Designing a minibinder against a DUF1905 domain-containing protein

Our target is a DUF1905 domain-containing protein, or possibly one domain of it. Its site is a sheet of strands rich in aromatic side chains, bordered by loops with many charged residues.

Here is the target sequence: MQLRFTAQLWQWQVRTDSWWFVTVPPDLSDELAELPLPPRGFGSIKVRVTIGSTRWETSVFPSDERKAYVLPVKKAVRAAEGIADGGTVDVMLEPVR

We start from this three-helix minibinder: QPPFFFPGFFRRMLEIVAEFAEEAREESGSDDEEEDFDDVIEENSEARRRMRALYRSAAAAQQ

In silico complex, binder last:
Amino acid sequence: MQLRFTAQLWQWQVRTDSWWFVTVPPDLSDELAELPLPPRGFGSIKVRVTIGSTRWETSVFPSDERKAYVLPVKKAVRAAEGIADGGTVDVMLEPVR
Amino acid sequence: QPPFFFPGFFRRMLEIVAEFAEEAREESGSDDEEEDFDDVIEENSEARRRMRALYRSAAAAQQ
């Protein structure tokens, strides 16, 4: 199963930390939510992500505010792909069992 | 019930992760390195335990 979408980076600040995410479109988030995956106990789904030439493993996390999963895009990926703050990226996700 | 319908879950999750990210920076002695969101979770069993407790509490409140 491969999910492909284009999304804009957005920032969240909490305490002394700031992280960047993209939102998995709600229709694709619904598909992810239906997968029979092993539970982690907090609702996240492990995925392999491809953006540009960069491929890594992470998790998508549920967001009640966005009614969708969100994907953290770490600093090393943003730097390697030259993604500007608030930039738009093409994302491919593969759920990992 | 899909987990992204739990009011306030995302903000509370971020607060938990931020607490452990701050502790990781203090223990390493490097105060300007960005802790990756997912790495904090994967590297800290207590963070995962608190996230599981948060999730269970939110799910129970929806019952």

Every structure and binding outcome here is a computed prediction, with nothing measured in an assay. We compare each variant with the working design, the best so far, and carry its replacements forward only if it improves on that design.

1. We begin with phenylalanine 4 to proline and glutamate 43 to serine. Phe4, in the opening loop, rests against target residues including Ala33, Pro62 and Tyr69; Glu43 has no steady partner. Adding these replacements should make binding tighter, so we keep both. Pro4 only grazes the target, but binder Phe5 now settles against target Pro62, Asp64 and Ala68. Proline may stiffen the loop and position its neighbour.

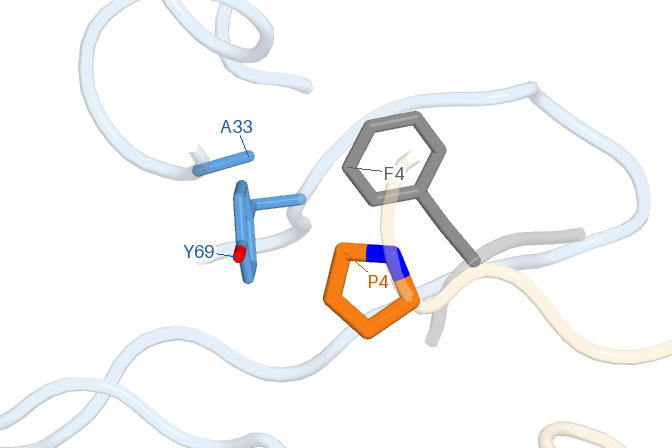
Phenylalanine 4 to proline, with the old side chain gray, the new one orange, and target Ala33 and Tyr69 blue. Here and below, any dashes link polar atoms that lie close in one sampled model; the text follows the consensus of the predictions, so the two can differ.

2. Next come glycine 8 to lysine, valine 17 to leucine and glutamate 34 to aspartate. Gly8 hydrogen-bonds through its backbone to target Asp64, Val17 touches target Trp19, and loop residue Glu34 pairs with target Arg78. With the working design as the baseline, this variant lowers predicted affinity. Lys8 keeps the backbone bond, Leu17 only brushes Trp19, and Asp34 trades its salt bridge for bonds to the target backbone. Either weakened contact could be responsible.

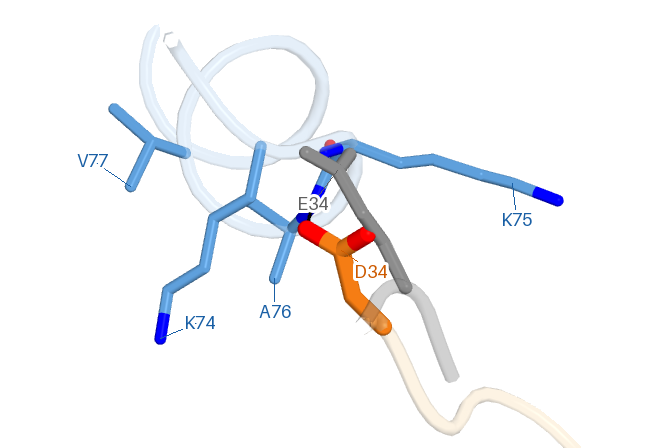
Glutamate 34 to aspartate, beside target Lys74, Lys75 and Ala76.

3. Now take arginine 11 to leucine, glutamate 34 to proline and phenylalanine 37 to methionine. Arg11 and Glu34 form salt bridges with target Glu65 and Arg78, while Phe37, in helix 2, sits among target Trp19, Phe21, Phe61 and Pro72. Under these replacements, predicted affinity moves downward. Met37 keeps those neighbours, but both original bridges go, as does binder Glu35's backbone bond to Trp19. Lost polar contacts or the missing ring may explain it.

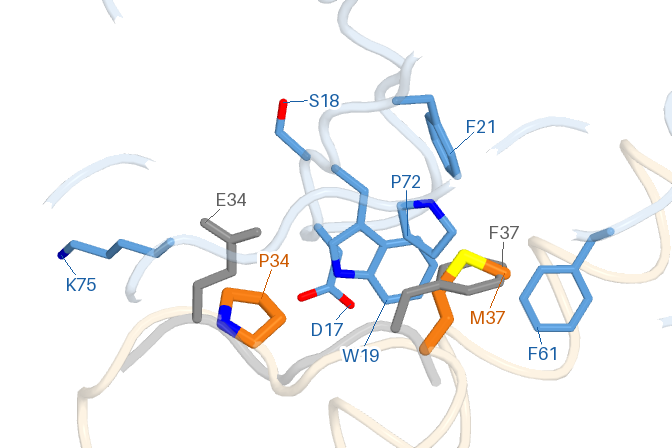
Phenylalanine 37 to methionine and glutamate 34 to proline, near target Asp17, Trp19, Phe21 and Phe61.

4. This variant combines phenylalanine 10 to methionine, arginine 25 to histidine and glutamate 42 to alanine. Phe10, in helix 1, touches target Trp10, Ser63 and Val70; Arg25 pairs with target Asp17, and Glu42 with target Arg40 and Lys46. Once these replacements are made, the binder is expected to bind more loosely. Met10 misses the target tryptophan, and His25 and Ala42 make no lasting contact, so the lost charge pairs are plausible causes.

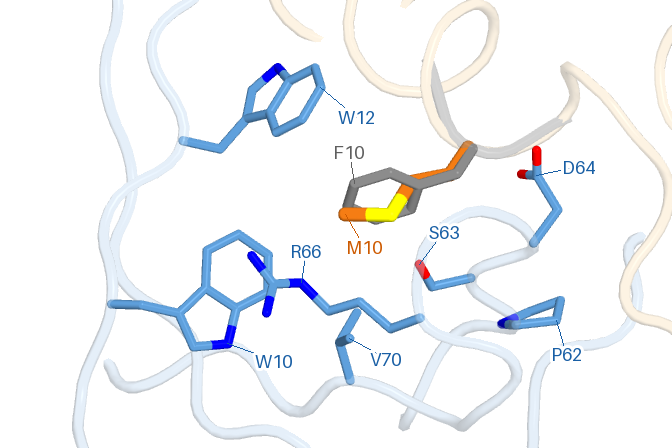
Phenylalanine 10 to methionine, near target Trp10, Ser63 and Val70.

5. Consider phenylalanine 10 to tryptophan with aspartate 31 to proline. Phe10 has the neighbours we just met, and loop residue Asp31 has no steady partner. With both in place, the binder is predicted to roughly match the working design, so neither is kept. The larger ring also reaches target Trp12, Phe21 and Glu65, yet the added contact brings this pair no clear gain.

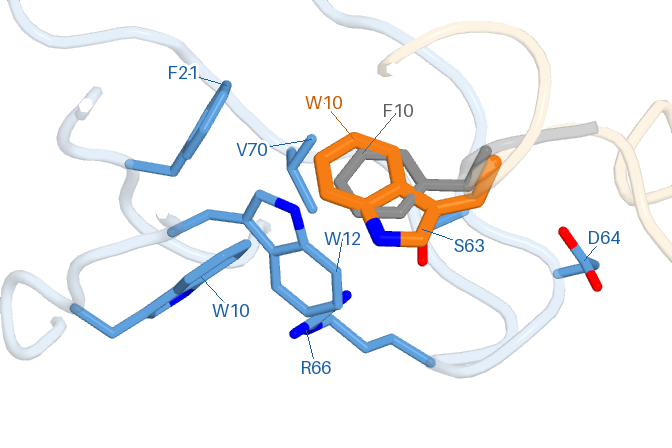
Phenylalanine 10 to tryptophan, among target Trp10, Trp12 and Phe21.

6. We turn to alanine 21, glutamate 22 and tyrosine 55, each to leucine. Ala21 touches target Trp19, Glu22 pairs with target Arg15, and Tyr55, in helix 3, covers the target's Gly41, Phe42 and Gly43 loop. Adding these leucines should make binding much weaker. Leu21 still meets Trp19, but Leu22 cannot form a salt bridge and Leu55 reaches only Gly41. A flat ring probably suits this glycine-rich surface better than a branched chain.

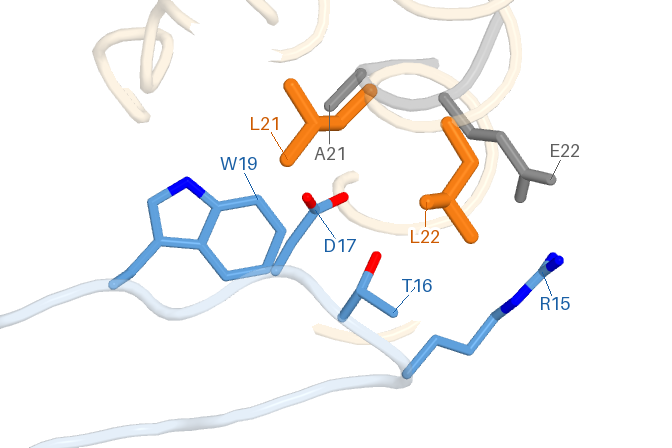
Glutamate 22 and alanine 21 to leucine, beside target Arg15, Asp17 and Trp19.

7. Here we have phenylalanine 9 to tyrosine, arginine 11 to serine and isoleucine 41 to glutamate. Phe9 touches target Phe42 and Pro62, Arg11 meets target Trp12 and Glu65, and Ile41 lies against target Phe42 and Phe61. Against the working design, this variant sharply lowers predicted affinity. Tyr9 bonds to Phe42's backbone, Ser11 loses the salt bridge, and Glu41 touches only Phe61. Placing a charge against that nonpolar patch is probably costly.

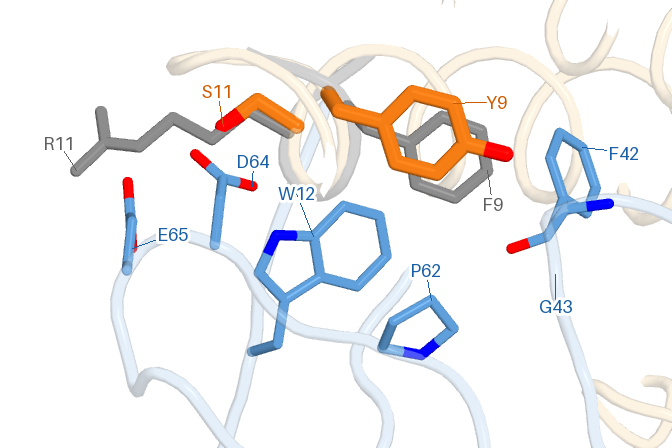
Phenylalanine 9 to tyrosine and arginine 11 to serine, near target Trp12, Phe42, Pro62 and Glu65.

8. Next are phenylalanine 5 to histidine and phenylalanine 10 to tyrosine. Phe5 lies across target Pro62, Asp64, Lys67, Ala68 and Tyr69, with Phe10 against target Trp10, Ser63 and Val70. Under this pair, computed affinity moves far downward. Tyr10 keeps the same partners, whereas His5 merely brushes Asp64. That suggests lost packing at position 5, though the new hydroxyl may also matter.

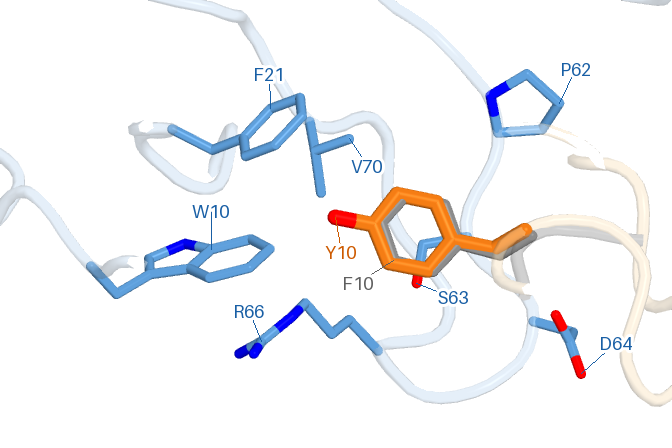
Phenylalanine 10 to tyrosine, near target Trp10, Ser63 and Val70.

9. Now try proline 7 to threonine, alanine 18 to methionine and aspartate 38 to serine. Pro7 grazes target Asp64, Ala18 faces target Val14, Arg15 and Trp19, and Asp38 meets target Thr58 and Ser59. Once changed, the binder should bind about as before, and the working design stands. Met18 reaches target Asp17 and Ser38 adds target Phe61, while binder Glu22 loses its salt bridge. Gains and losses may cancel.

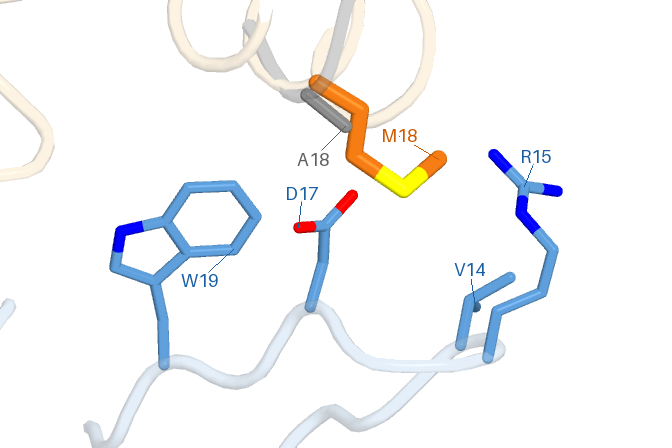
Alanine 18 to methionine, among target Val14, Arg15, Asp17 and Trp19.

10. This variant carries phenylalanine 5 to tryptophan, phenylalanine 10 to tyrosine and aspartate 36 to glutamate. The phenylalanines occupy their patches around target Pro62 and Val70, and loop residue Asp36 touches target Lys74. With these in place, the binder is predicted to underperform the working design by a wide margin. No reliable bound arrangement emerges, so contacts cannot tell us why.

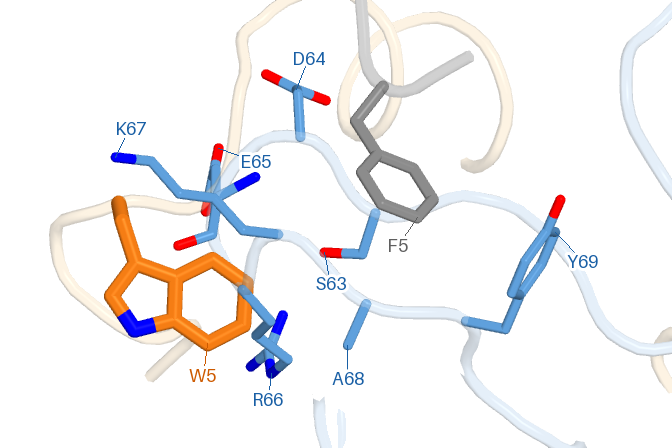
Phenylalanine 5 to tryptophan, overlaid on the earlier design's pose near target Asp64, Lys67, Ala68 and Tyr69.

11. We move to leucine 14 to valine, glutamate 35 to leucine and isoleucine 41 to valine. Leu14, in helix 1, touches target Trp12 and Phe21; Glu35's backbone bonds to target Trp19; Ile41 meets target Phe42 and Phe61. Adding these replacements should make binding tighter, and we keep all three. Positions 35 and 41 retain their contacts. Val14 touches only Trp12, which binder Phe10 now also reaches, and binder Phe9 regains a backbone bond to target Asp64. Smaller side chains may let the helices seat better.

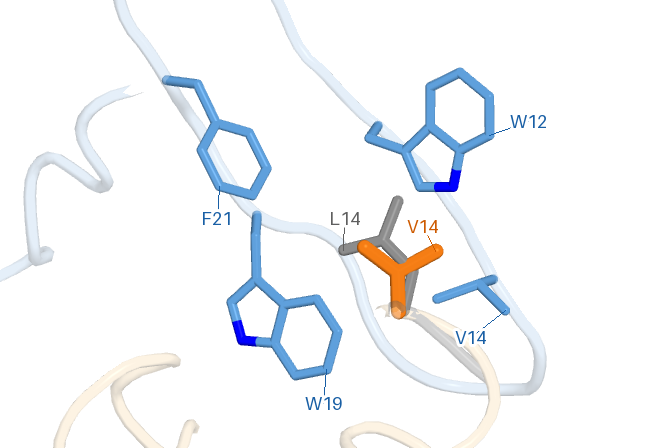
Leucine 14 to valine, near target Trp12, Trp19 and Phe21.

12. Next come phenylalanine 9 to glutamine, leucine 35 to phenylalanine and arginine 52 to tyrosine. Phe9 and Arg52 both lean on target Phe42, while Leu35 holds target Trp19 through its backbone. Relative to the working design, this variant greatly lowers predicted affinity. Phe35 preserves that bond, but neither Gln9 nor Tyr52 rests on Phe42. Uncovering that ring is a likely cost.

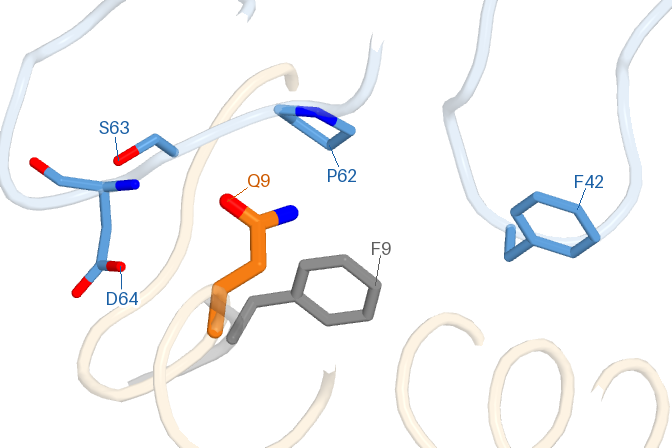
Phenylalanine 9 to glutamine, near target Phe42, Pro62 and Asp64.

13. Consider valine 14 to leucine with arginine 52 to aspartate. Val14 touches target Trp12, and Arg52 lies along target Gly41 and Phe42. Under these replacements, modelled affinity moves downward. Leu14 adds target Trp19 and Phe21, but binder Phe9 loses its backbone bond and binder Phe10 leaves Trp12. Asp52 exchanges packing for a bond to Phe42's backbone. Crowding at 14 and lost cover at 52 are both plausible.

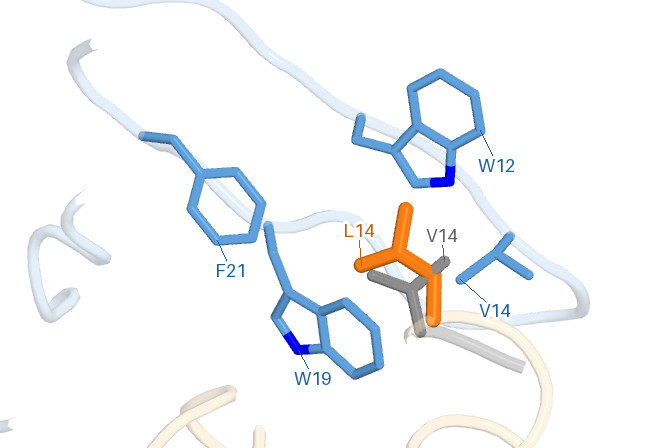
Valine 14 to leucine, near target Trp12, Trp19 and Phe21.

14. Here are glutamate 22 to tyrosine, arginine 25 to histidine and tyrosine 55 to leucine. Glu22 and Arg25 pair with target Arg15 and Asp17, while Tyr55 covers the target's glycine-rich loop. With these in place, the binder is predicted to fall far short of the working design. Both salt bridges disappear, although His25 hydrogen-bonds to Asp17, and Leu55 touches only target Phe42. This again suggests that Tyr55 matters, but both of its tests also replace Glu22.

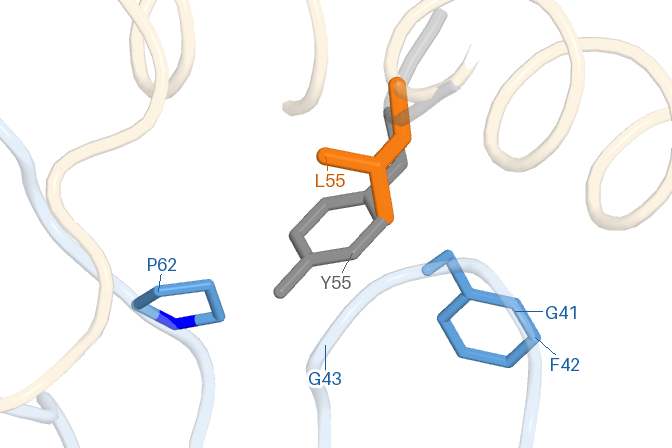
Tyrosine 55 to leucine, beside target Gly41, Phe42 and Gly43.

15. Now take proline 7 to arginine, phenylalanine 10 to alanine and glutamate 34 to serine. Pro7 grazes target Asp64, Phe10 touches target Trp10, Trp12, Ser63 and Val70, and Glu34 now pairs with target Lys75. Once these are made, the binder should bind much as before, so we keep none. Ala10 retains only Ser63 and its backbone bond to Asp64, and Ser34 loses the bridge. The contacts do not explain this tolerance.

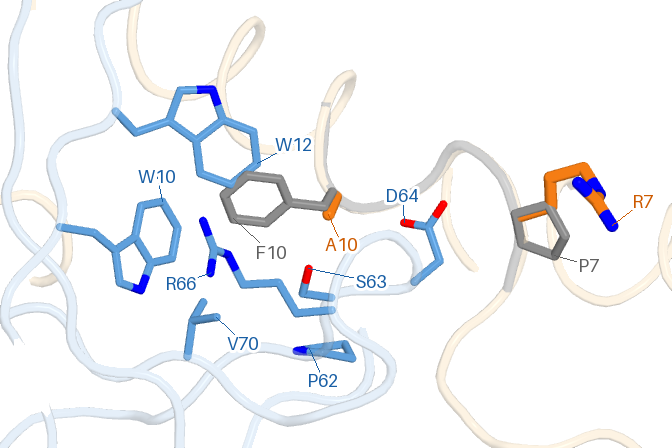
Phenylalanine 10 to alanine and proline 7 to arginine, near target Trp10, Trp12, Ser63 and Asp64.

16. This variant combines phenylalanine 10 to tryptophan, serine 30 to arginine and glutamate 34 to valine. Phe10 and Glu34 have the partners just described, and loop residue Ser30 has no steady one. With these in place, the binder is predicted to outperform the working design, and all three stay. The new ring adds target Phe21 and Glu65, Val34 rests on target Lys75, and Arg30 stays free. Binder Glu15 and Asp39 gain salt bridges to target Arg15 and Lys74. Since tryptophan brings no clear gain in variant 5, the benefit may depend on its companions or the revised surroundings.

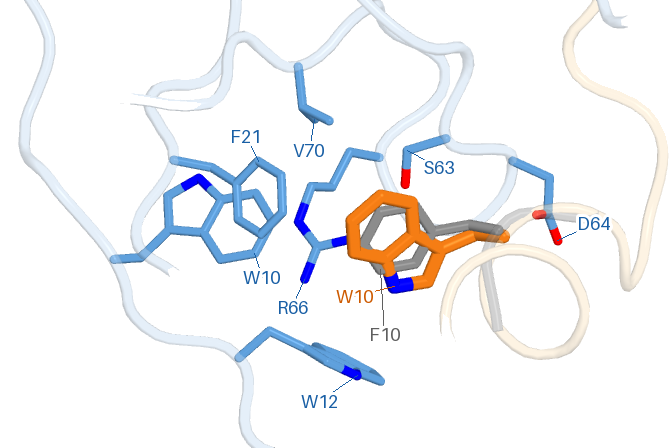
Phenylalanine 10 to tryptophan, among target Trp10, Trp12, Phe21 and Val70.

The best design overall combines variants 1, 11 and 16. It has a confidently modelled interface and is predicted to bind far better than the start.

Its sequence is: QPPPFFPGFWRRMVEIVAEFAEEAREESGRDDEVLDFDDVVESNSEARRRMRALYRSAAAAQQ

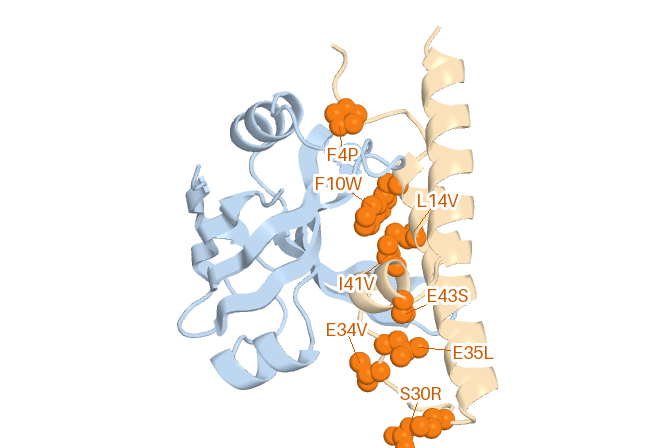
The final complex, with the target pale blue, the binder pale orange, and side chains that differ from the start as orange spheres.

So what does this target want? Replacements always come in groups here, so each preference is an inference. The predictions favor aromatic binder residues on nonpolar patches: Phe5 near target Pro62 and Tyr69, Phe37 among target Trp19, Phe21 and Phe61, and Phe9 and Tyr55 around target Phe42, helped by the long chain of Arg52. They favor compact valines at binder positions 14 and 41, and proline at 4. Position 10 accommodates tryptophan, although a large ring there appears dispensable.

Around that core, the favored design keeps backbone bonds to target Asp64 and Trp19, and complementary charges: binder Arg11, Glu22, Arg25 and Glu42 face target Glu65, Arg15, Asp17 and Arg40, respectively. The predictions argue against stripping several of those pairs together, placing a charge at binder position 41, or giving up the packing at positions 5, 9, 52 and 55.